Mutating an antibody Fv against an archaeal tRNA methyltransferase

The target, an archaeal tRNA (pseudouridine(54)-N(1))-methyltransferase: MRAFLVIGHKFKGEINLNDLPGSGRIDVIARCINAAIFLSHNIRRDVLFFAYFPQINARLRIDSSQVKYLNPDERSTAALIRNAILKLGESEIKSSPGFYIKRASFEEVLNEIAEIGNVYYLREDGKDIRELEFPANASFVLSDSVNMSEDEEKLVDKYADDIVTVGPKIILASHAISIVHNELDRRFP

The starting Fv: VH: QVQLVQSGGGVVQPRRSLRLSCAASGFTLDVLSMHWVRQAPGKGLEWVAVILGLVNLQYYADSVKGRFTVSRDNSKNTLYLQMNSLRAEDTSVYYCARDARPKNKHRNKPYIFATWGQGTLVTVSS VL: QPVLTQPPSASGSPGQRVTISCSGSSSRGIGSYPNWYQQLPGTAPKLLIYSNNLRPSGVPDRFSGSKSGTSASLAISGLQSEDEAVYYCAAPDGSQNFAVVFGGGTKLTVL

Structure prediction before any mutation:
């Protein structure tokens, strides 16, 4: 099992399907979902994707083993996110096959991904991913294009087993996910 | 203080159903992952199923997938294993086990079975 | 099928040191952290060693674990008659989500 947690800092709960970047950069989250779940002619069945939206205290969980209507384009992915957000409440609700939404604190989401496996915080100043040993079940925490706050980093540090870099360049979160997958695919074929 | 007390075993015919119970005390089931592990007579341990504590997910060994269902009742603090379409090869002592993963960054290891139930014998005889 | 391989038996005299091996297939950089369980006759398994080399409260320091490459070892020093049991190693099965693989078990006899 591979879990990915991406923080969508700018998202405020409203999605215009004709302007995803103007919808609190939900395009970044949609690209991360696609990088986490899609292969060329198939989808991964061993991925749990988490998005946390701090401005609305929302946690989206996507189970790749259950998804049906997910397509690799950003607009259709954002449509499923929008449907999930419309059902946001205190209890977890299944909004479509594999999509689960609830109100949560950031620490509650960190506890969820820690239950899945060892937690790795992706940062440019981390240890090289090629030099680390990973368990079969692993969870990865990424920020969107906005740096994590000091309070967010303190919480992540409380749960992180290690800080990991995927390479020497600052790259898009979706590309970092692809590099994580490639490294783990070589170890767990 | 932390205990798992099992019940619901017995002798059953093939293709019939049986439900095992695992009552927890000293902790709540909705916080930690719970597992079922079985042991055929004179054989080793075989992992059967898991229900996650925080994330609402269940996973099964291929040998039981589609036939067994793990669930919990938080009001009774009790874990269940529903066993349908039973086969002779399902004959085993069934254990419930608590995964006691530490939450801090030095102890975050899944699959640490710190607490086990006493075991429940299920015999499937034709 | 992927398995953790243990010797089926081991023996030693009281006061001696015994080592039980556990080996499995590895992939480069696996994060497998073997656990060890003791099963006394007619009882449920008991956690003996977790995360390779850590002991739960109440487990004597004469029990120790180690790992080298794809192999893990349980060492029992100062062997006592009550150590006669079956010992299992366990690790995550990387081929199935949340699956656990147990070794075949090692029956330890105290002579």
């Amino acid at each position: 099992m591979r879990a990915f947690l991406v923080i969508g800092h700018k998202f405020k709960g409203e999605i215009n399907l004709n302007d995803l970047p103007g919808s609190g950069r939900i395009d970044v989250i949609a690209r991360c979902i696609n990088a986490a779940i899609f292969l060329s002619h198939n989808i991964r069945r061993d991925v749990l994707f988490f998005a946390y939206f701090p401005q609305i205290n929302a946690r989206l969980r996507i189970d790749s083993s259950q998804v049906k209507y997910l397509n690799p384009d950003e607009r259709s992915t954002a449509a499923l996110i929008r449907n999930a957000i419309l059902k946001l409440g205190e209890s977890e609700i299944k909004s479509s096959p594999g999509f689960y939404i609830k109100r949560a604190s950031f620490e509650e989401v960190l506890n969820e991904i820690a239950e899945i496996g060892n937690v790795y915080y992706l940062r440019e100043d981390g240890k090289d991913i090629r030099e680390l040993e990973f368990p079969a079940n692993a969870s990865f925490v990424l920020s969107d294009s906005v740096n994590m706050s000091e309070d967010e980093e303190k919480l992540v540090d409380k749960y992180a087993d290690d800080i990991v870099t995927v390479g020497p360049k600052i790259i898009l979160a979706s590309h970092a996910i692809s590099i994580v997958h490639n490294e783990l695919d070589r170890r767990f074929p | 203080q932390v205990q798992l007390v099992q019940s619901g075993g017995g002798v059953v015919q093939p293709r019939r159903s049986l439900r095992l119970s695992c009552a927890a005390s000293g902790f709540t089931l909705d916080v930690l992952s719970m597992h079922w592990v079985r042991q055929a007579p004179g054989k080793g341990l075989e992992w059967v199923a898991v229900i996650l504590g925080l994330v609402n997910l269940q996973y099964y060994a291929d040998s039981v997938k589609g036939r067994f269902t793990v669930s919990r009742d938080n009001s009774k603090n009790t874990l269940y294993l529903q066993m349908n379409s039973l086969r002779a090869e399902d004959t085993s002592v069934y254990y419930c086990a608590r995964d006691a993963r530490p939450k801090n960054k030095h102890r975050n290891k899944p699959y640490i079975f710190a607490t086990w139930g006493q075991g429940t014998l299920v015999t499937v005889s034709s | 099928q992927p398995v953790l391989t243990q010797p089926p038996s081991a023996s030693g005299s009281p006061g001696q040191r015994v080592t039980i091996s556990c080996s499995g297939s590895s992939s480069r950089g696996i994060g497998s952290y073997p656990n060890w369980y003791q099963q006394l006759p007619g009882t449920a398994p008991k956690l003996l060693i977790y995360s390779n080399n850590l002991r739960p409260s109440g487990v004597p320091d004469r029990f120790s674990g180690s790992k080298s490459g794809t192999s893990a070892s349980l060492a029992i020093s100062g062997l006592q008659s009550e150590d006669e049991a079956v010992y299992y190693c366990a690790a995550p099965d990387g081929s199935q989500n949340f699956a656990v693989v147990f070794g075949g078990g090692t029956k330890l006899t105290v002579l």

The site included the target helix carrying N111, E112, E115 and I116, nearby strand residues M1, L48 and R61, and the C-terminal end. Heavy-chain CDR-H2 lay against the helix, with the backbone of residues 53 to 55 hydrogen-bonded to target E115. Light-chain CDR-L3 covered target M1, and CDR-L1 reached target R187 and F188.

Numbering is sequential along each chain. All structures and binding outcomes here are predictions from a modeled interface, and none was measured. Each candidate was built on, and compared with, the best design so far, called the reference.

1. The heavy-chain V55N variant was predicted to bind far worse. Valine had packed against target R61 and E112, and with asparagine the complex could not be placed reliably. A polar amide presumably made a poor partner for the aliphatic stems of those side chains.

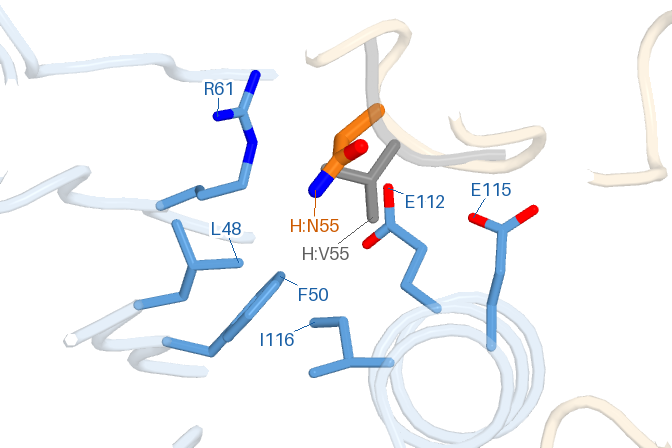
Heavy-chain V55N laid onto the earlier pose, with the old side chain gray, the new one orange, and target residues including R61, E112 and E115 blue. Throughout, dashed lines are the polar contacts of just the one model drawn; only those that persist from model to model count as bonds in the text.

2. Heavy-chain L52V probably impaired binding severely, going by the prediction. Leucine had only grazed target E115, yet valine gave no dependable pose. That slight contact does not explain the loss.

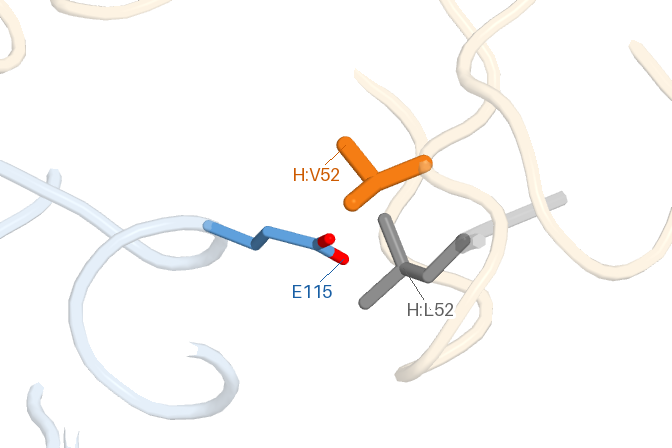
Heavy-chain L52V beside target E115.

3. The model said heavy-chain L52I greatly weakened the interface. Isoleucine kept the size and hydrophobicity of the leucine near target E115, but the pose was again uncertain. Like valine, it branches at the beta carbon, so leucine's particular shape may have supported the loop.

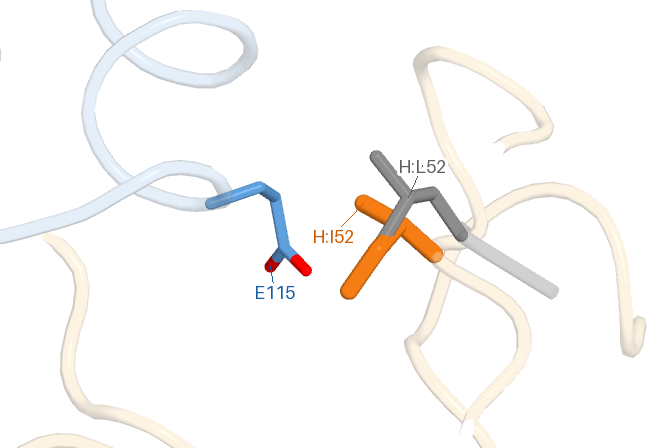
Heavy-chain L52I beside target E115.

4. The heavy-chain L52R variant was predicted to bind much worse. Arginine could in principle pair with target E115, but no convincing complex emerged, again suggesting a need for leucine's shape.

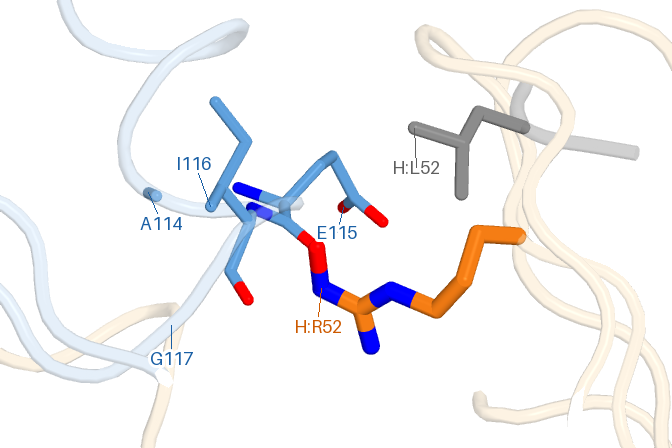
Heavy-chain L52R with target A114 through G117.

5. Heavy-chain L54I + light-chain F98G probably made little difference to binding, as modeled, and the reference stayed. Isoleucine preserved the packing on target N111, E112 and E115 and the backbone bond to E115. Glycine gave up the ring's contacts with target M1 and I116, only brushing M1. Light-chain N97 lost its hydrogen bond to target M1, while light-chain R28 settled against the like-charged target R187. The ring appeared dispensable in this pairing.

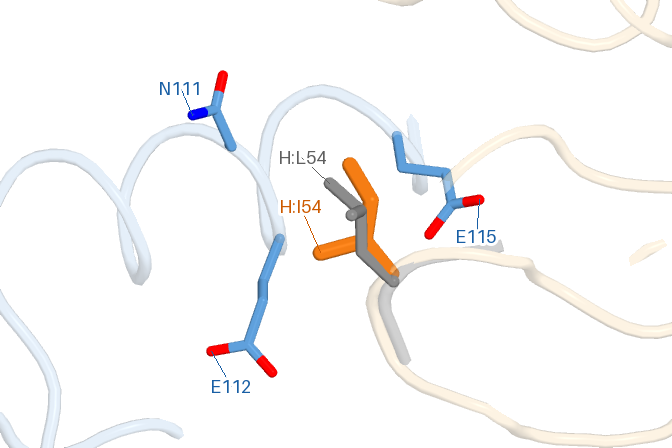
Heavy-chain L54I with target N111, E112 and E115.

6. The model said light-chain G29T left the interface about as strong, and the mutation was not kept. Glycine's backbone bond to target R187 disappeared, threonine found no lasting partner, and heavy-chain R101 stopped packing on target E115. Those contacts apparently contributed little.

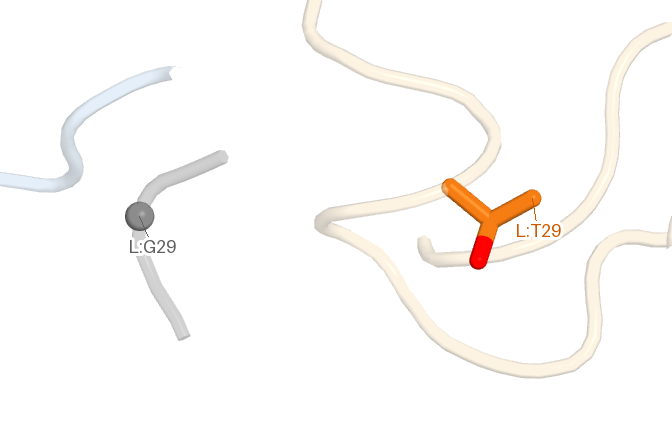
Light-chain G29T, with the old binder laid onto the new pose and no target residue near enough to draw.

7. The light-chain N97R variant was predicted to bind worse. Asparagine had rested on target M1 and hydrogen-bonded to its backbone, whereas arginine left the pose unresolved. A short amide may suit that backbone contact better than a long, charged side chain.

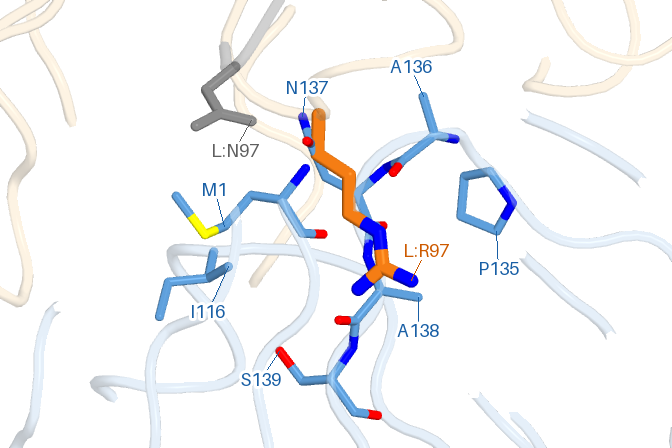
Light-chain N97R laid onto the earlier pose, near target M1, I116 and P135 through S139.

8. Heavy-chain L54E + light-chain F98G probably impaired binding badly, according to the model. No trustworthy pose remained to replace the packing on the target helix and M1. Candidate 5 had tolerated the same glycine, which points to the glutamate, plausibly repelled by target E112 and E115.

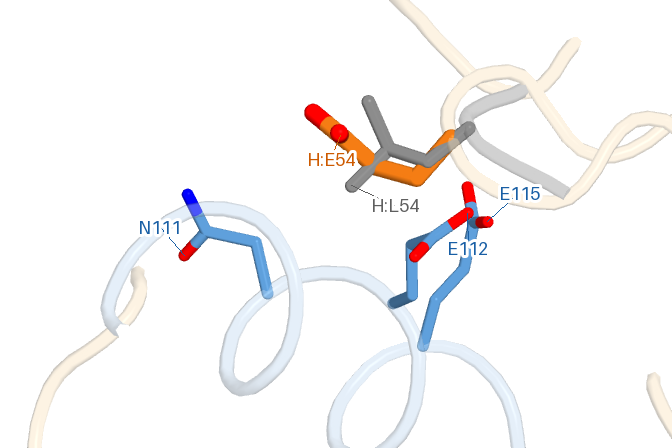
Heavy-chain L54E with target N111, E112 and E115.

9. The model said heavy-chain R107K strengthened the interface, and this candidate became the reference. Neither arginine nor lysine held a stable target contact. Light-chain N97 switched its hydrogen bond from the backbone of target M1 to that of R45, but the contacts offer no direct explanation for the gain.

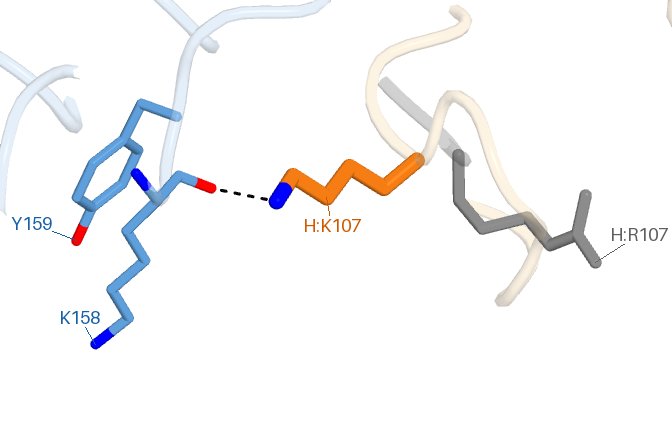
Heavy-chain R107K with target K158 and Y159.

10. The heavy-chain V55K + light-chain F98A variant was predicted to bind far worse. Valine had leaned on target R61 and E112, and phenylalanine on M1 and I116; the variant had no reliable pose. Lysine may have been too polar, or repelled by target R61, though neither mutation was tested alone.

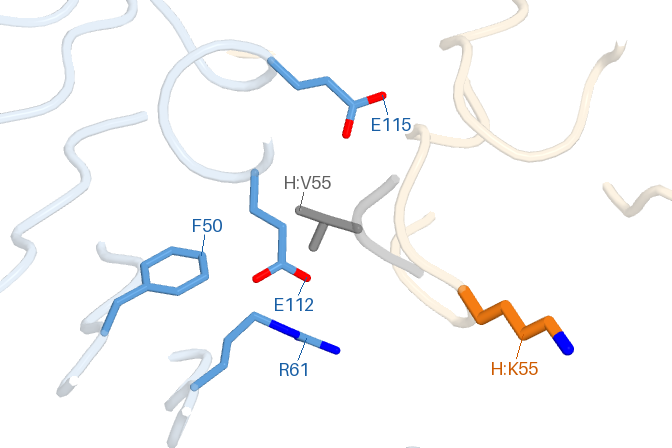
Heavy-chain V55K laid onto the earlier pose, near target F50, R61, E112 and E115.

11. Heavy-chain L52K + light-chain R28S probably cost a great deal of predicted binding. The complex could not be placed with confidence. The arginine had no persistent contact at this stage, and although the leucine only skimmed target E115, its earlier replacements make it the likelier cause.

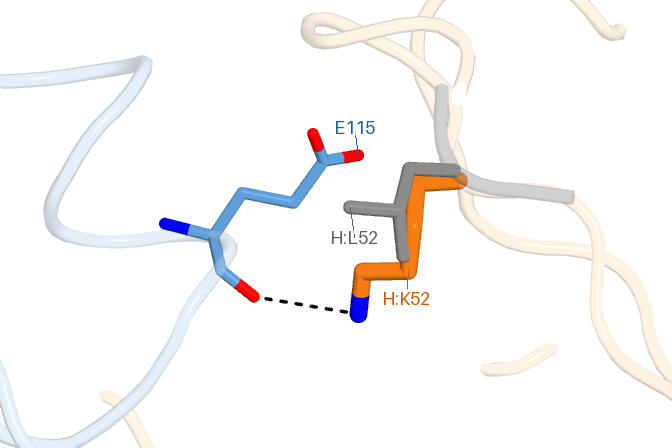
Heavy-chain L52K beside target E115.

12. The model said heavy-chain L54V + light-chain F98R sharply weakened the interface. No credible pose was found. Valine may have been too short to cover target N111, E112 and E115, or arginine unwelcome against hydrophobic M1 and I116. The two effects cannot be separated.

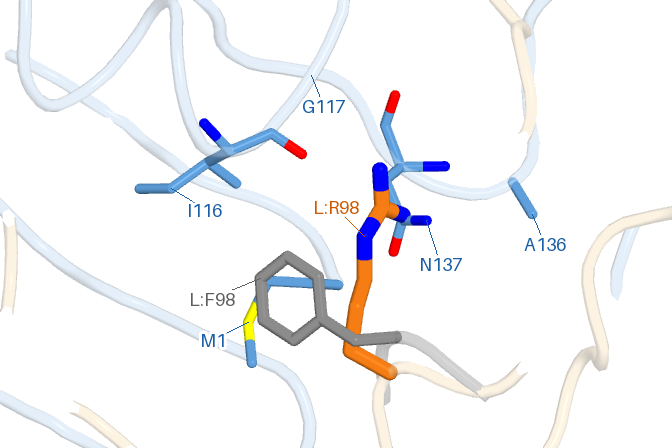
Light-chain F98R laid onto the earlier pose, near target M1, I116 and N137.

13. The light-chain N97L variant was predicted to bind worse. Leucine still touched target M1 but lost asparagine's packing on D46 and its bond to the R45 backbone. The pose shifted, with heavy-chain Y111 leaving target N137 and heavy-chain K105 meeting target K158. Together with candidate 7, this suggested that the small amide helped position the Fv.

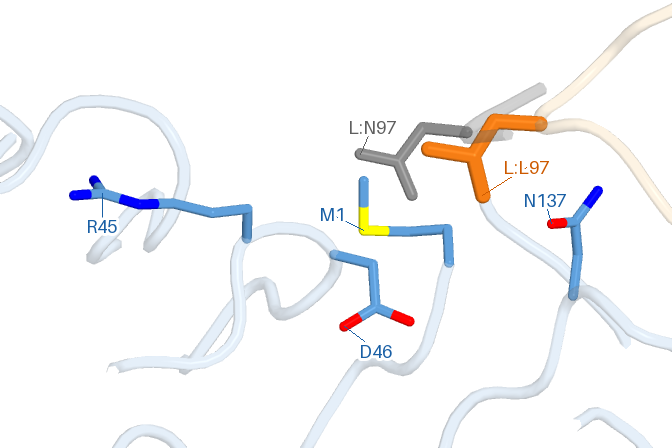
Light-chain N97L with target M1, R45, D46 and N137.

14. Heavy-chain P110F probably improved binding greatly, by the model's estimate, and was carried forward. Proline had scarcely reached target I116 and G117, whereas phenylalanine spread across E115, I116, G117, N118 and N137. Heavy-chain K109 also gained packing on target N118, and light-chain P92 on target A136. The ring likely filled space at the helix end, and removing proline may have let CDR-H3 adjust.

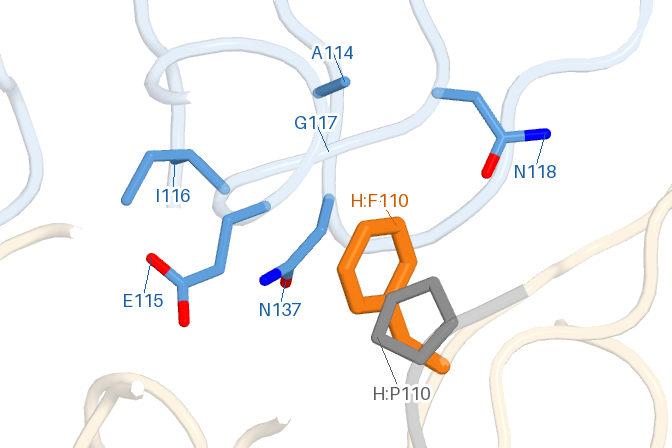
Heavy-chain P110F with target A114 through N118 and N137.

15. The model said heavy-chain V55L + F110K strengthened the interface, making this the reference. Leucine kept the packing on target E112 and the backbone bond to E115, and traded R61 for hydrophobic F50 and I116. Lysine surrendered the ring's packing and just brushed target E115. Light-chain K67 formed a salt bridge with target E133, which light-chain S32 also touched, and light-chain F98 reached target N137. Heavy-chain Y111 lost target N137, and light-chain P92 lost target A136. Better burial and the new salt bridge may have outweighed the losses, but neither mutation can be credited alone.

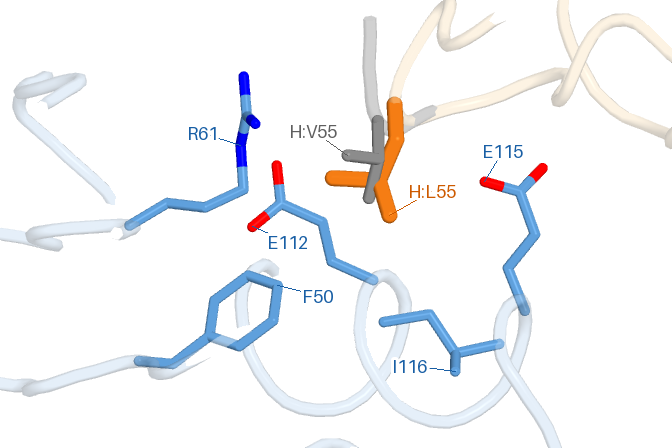
Heavy-chain V55L with target F50, R61, E112, E115 and I116.

16. The light-chain R28W variant was predicted to bind worse. By now the arginine packed on target R186 and R187 and hydrogen-bonded to the R186 backbone; tryptophan made no sustained contact. Light-chain S32 lost its packing on target E133 and light-chain N97 its bond to target R45, although heavy-chain Y111 regained its bond to target N137. The rigid ring seemingly could not reproduce arginine's flexible reach.

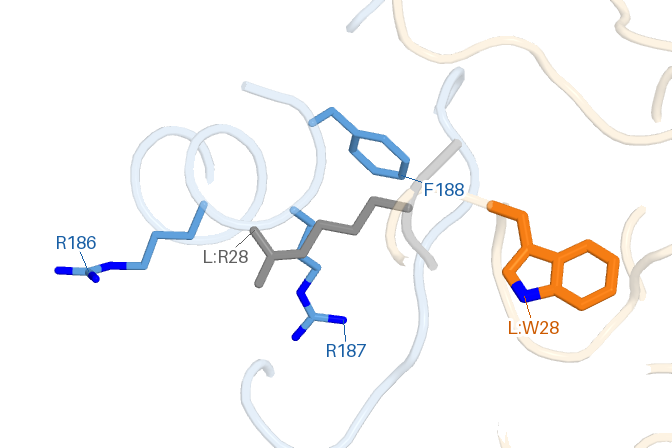
Light-chain R28W with target R186, R187 and F188.

The best design was candidate 15, which differed from the start by heavy-chain V55L + R107K + P110K. It was predicted to bind far better than the starting Fv, with a confidently modeled interface.

Its sequence: VH: QVQLVQSGGGVVQPRRSLRLSCAASGFTLDVLSMHWVRQAPGKGLEWVAVILGLLNLQYYADSVKGRFTVSRDNSKNTLYLQMNSLRAEDTSVYYCARDARPKNKHKNKKYIFATWGQGTLVTVSS VL: QPVLTQPPSASGSPGQRVTISCSGSSSRGIGSYPNWYQQLPGTAPKLLIYSNNLRPSGVPDRFSGSKSGTSASLAISGLQSEDEAVYYCAAPDGSQNFAVVFGGGTKLTVL

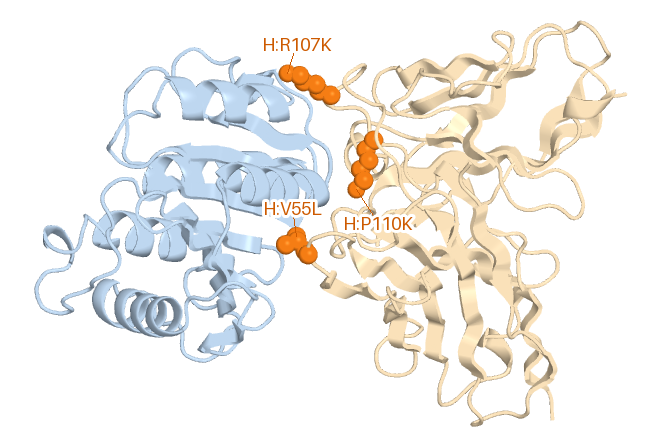
The whole final complex, with the target pale blue, the Fv pale orange, and side chains that differ from the start as orange spheres.

The predictions favored a heavy-chain CDR-H2 whose backbone hydrogen-bonds to target E115, surrounded by aliphatic side chains: leucine at 52, leucine or isoleucine at 54, and at 55 valine or, as in the best design, a leucine reaching target F50 and I116. In heavy-chain CDR-H3 they preferred lysine to arginine at 107, for unclear reasons. Phenylalanine at heavy-chain 110 helped greatly on its own, though the best design had lysine there alongside heavy-chain L55.

On the light-chain side, the predictions favored the small amide of N97 against the target backbone and a flexible R28 near target R186, and the best design paired light-chain K67 with target E133. They argued against replacing heavy-chain L52 even conservatively, putting an acid at heavy-chain 54 or a polar side chain at 55, and using leucine or arginine at light-chain 97 or tryptophan at light-chain 28.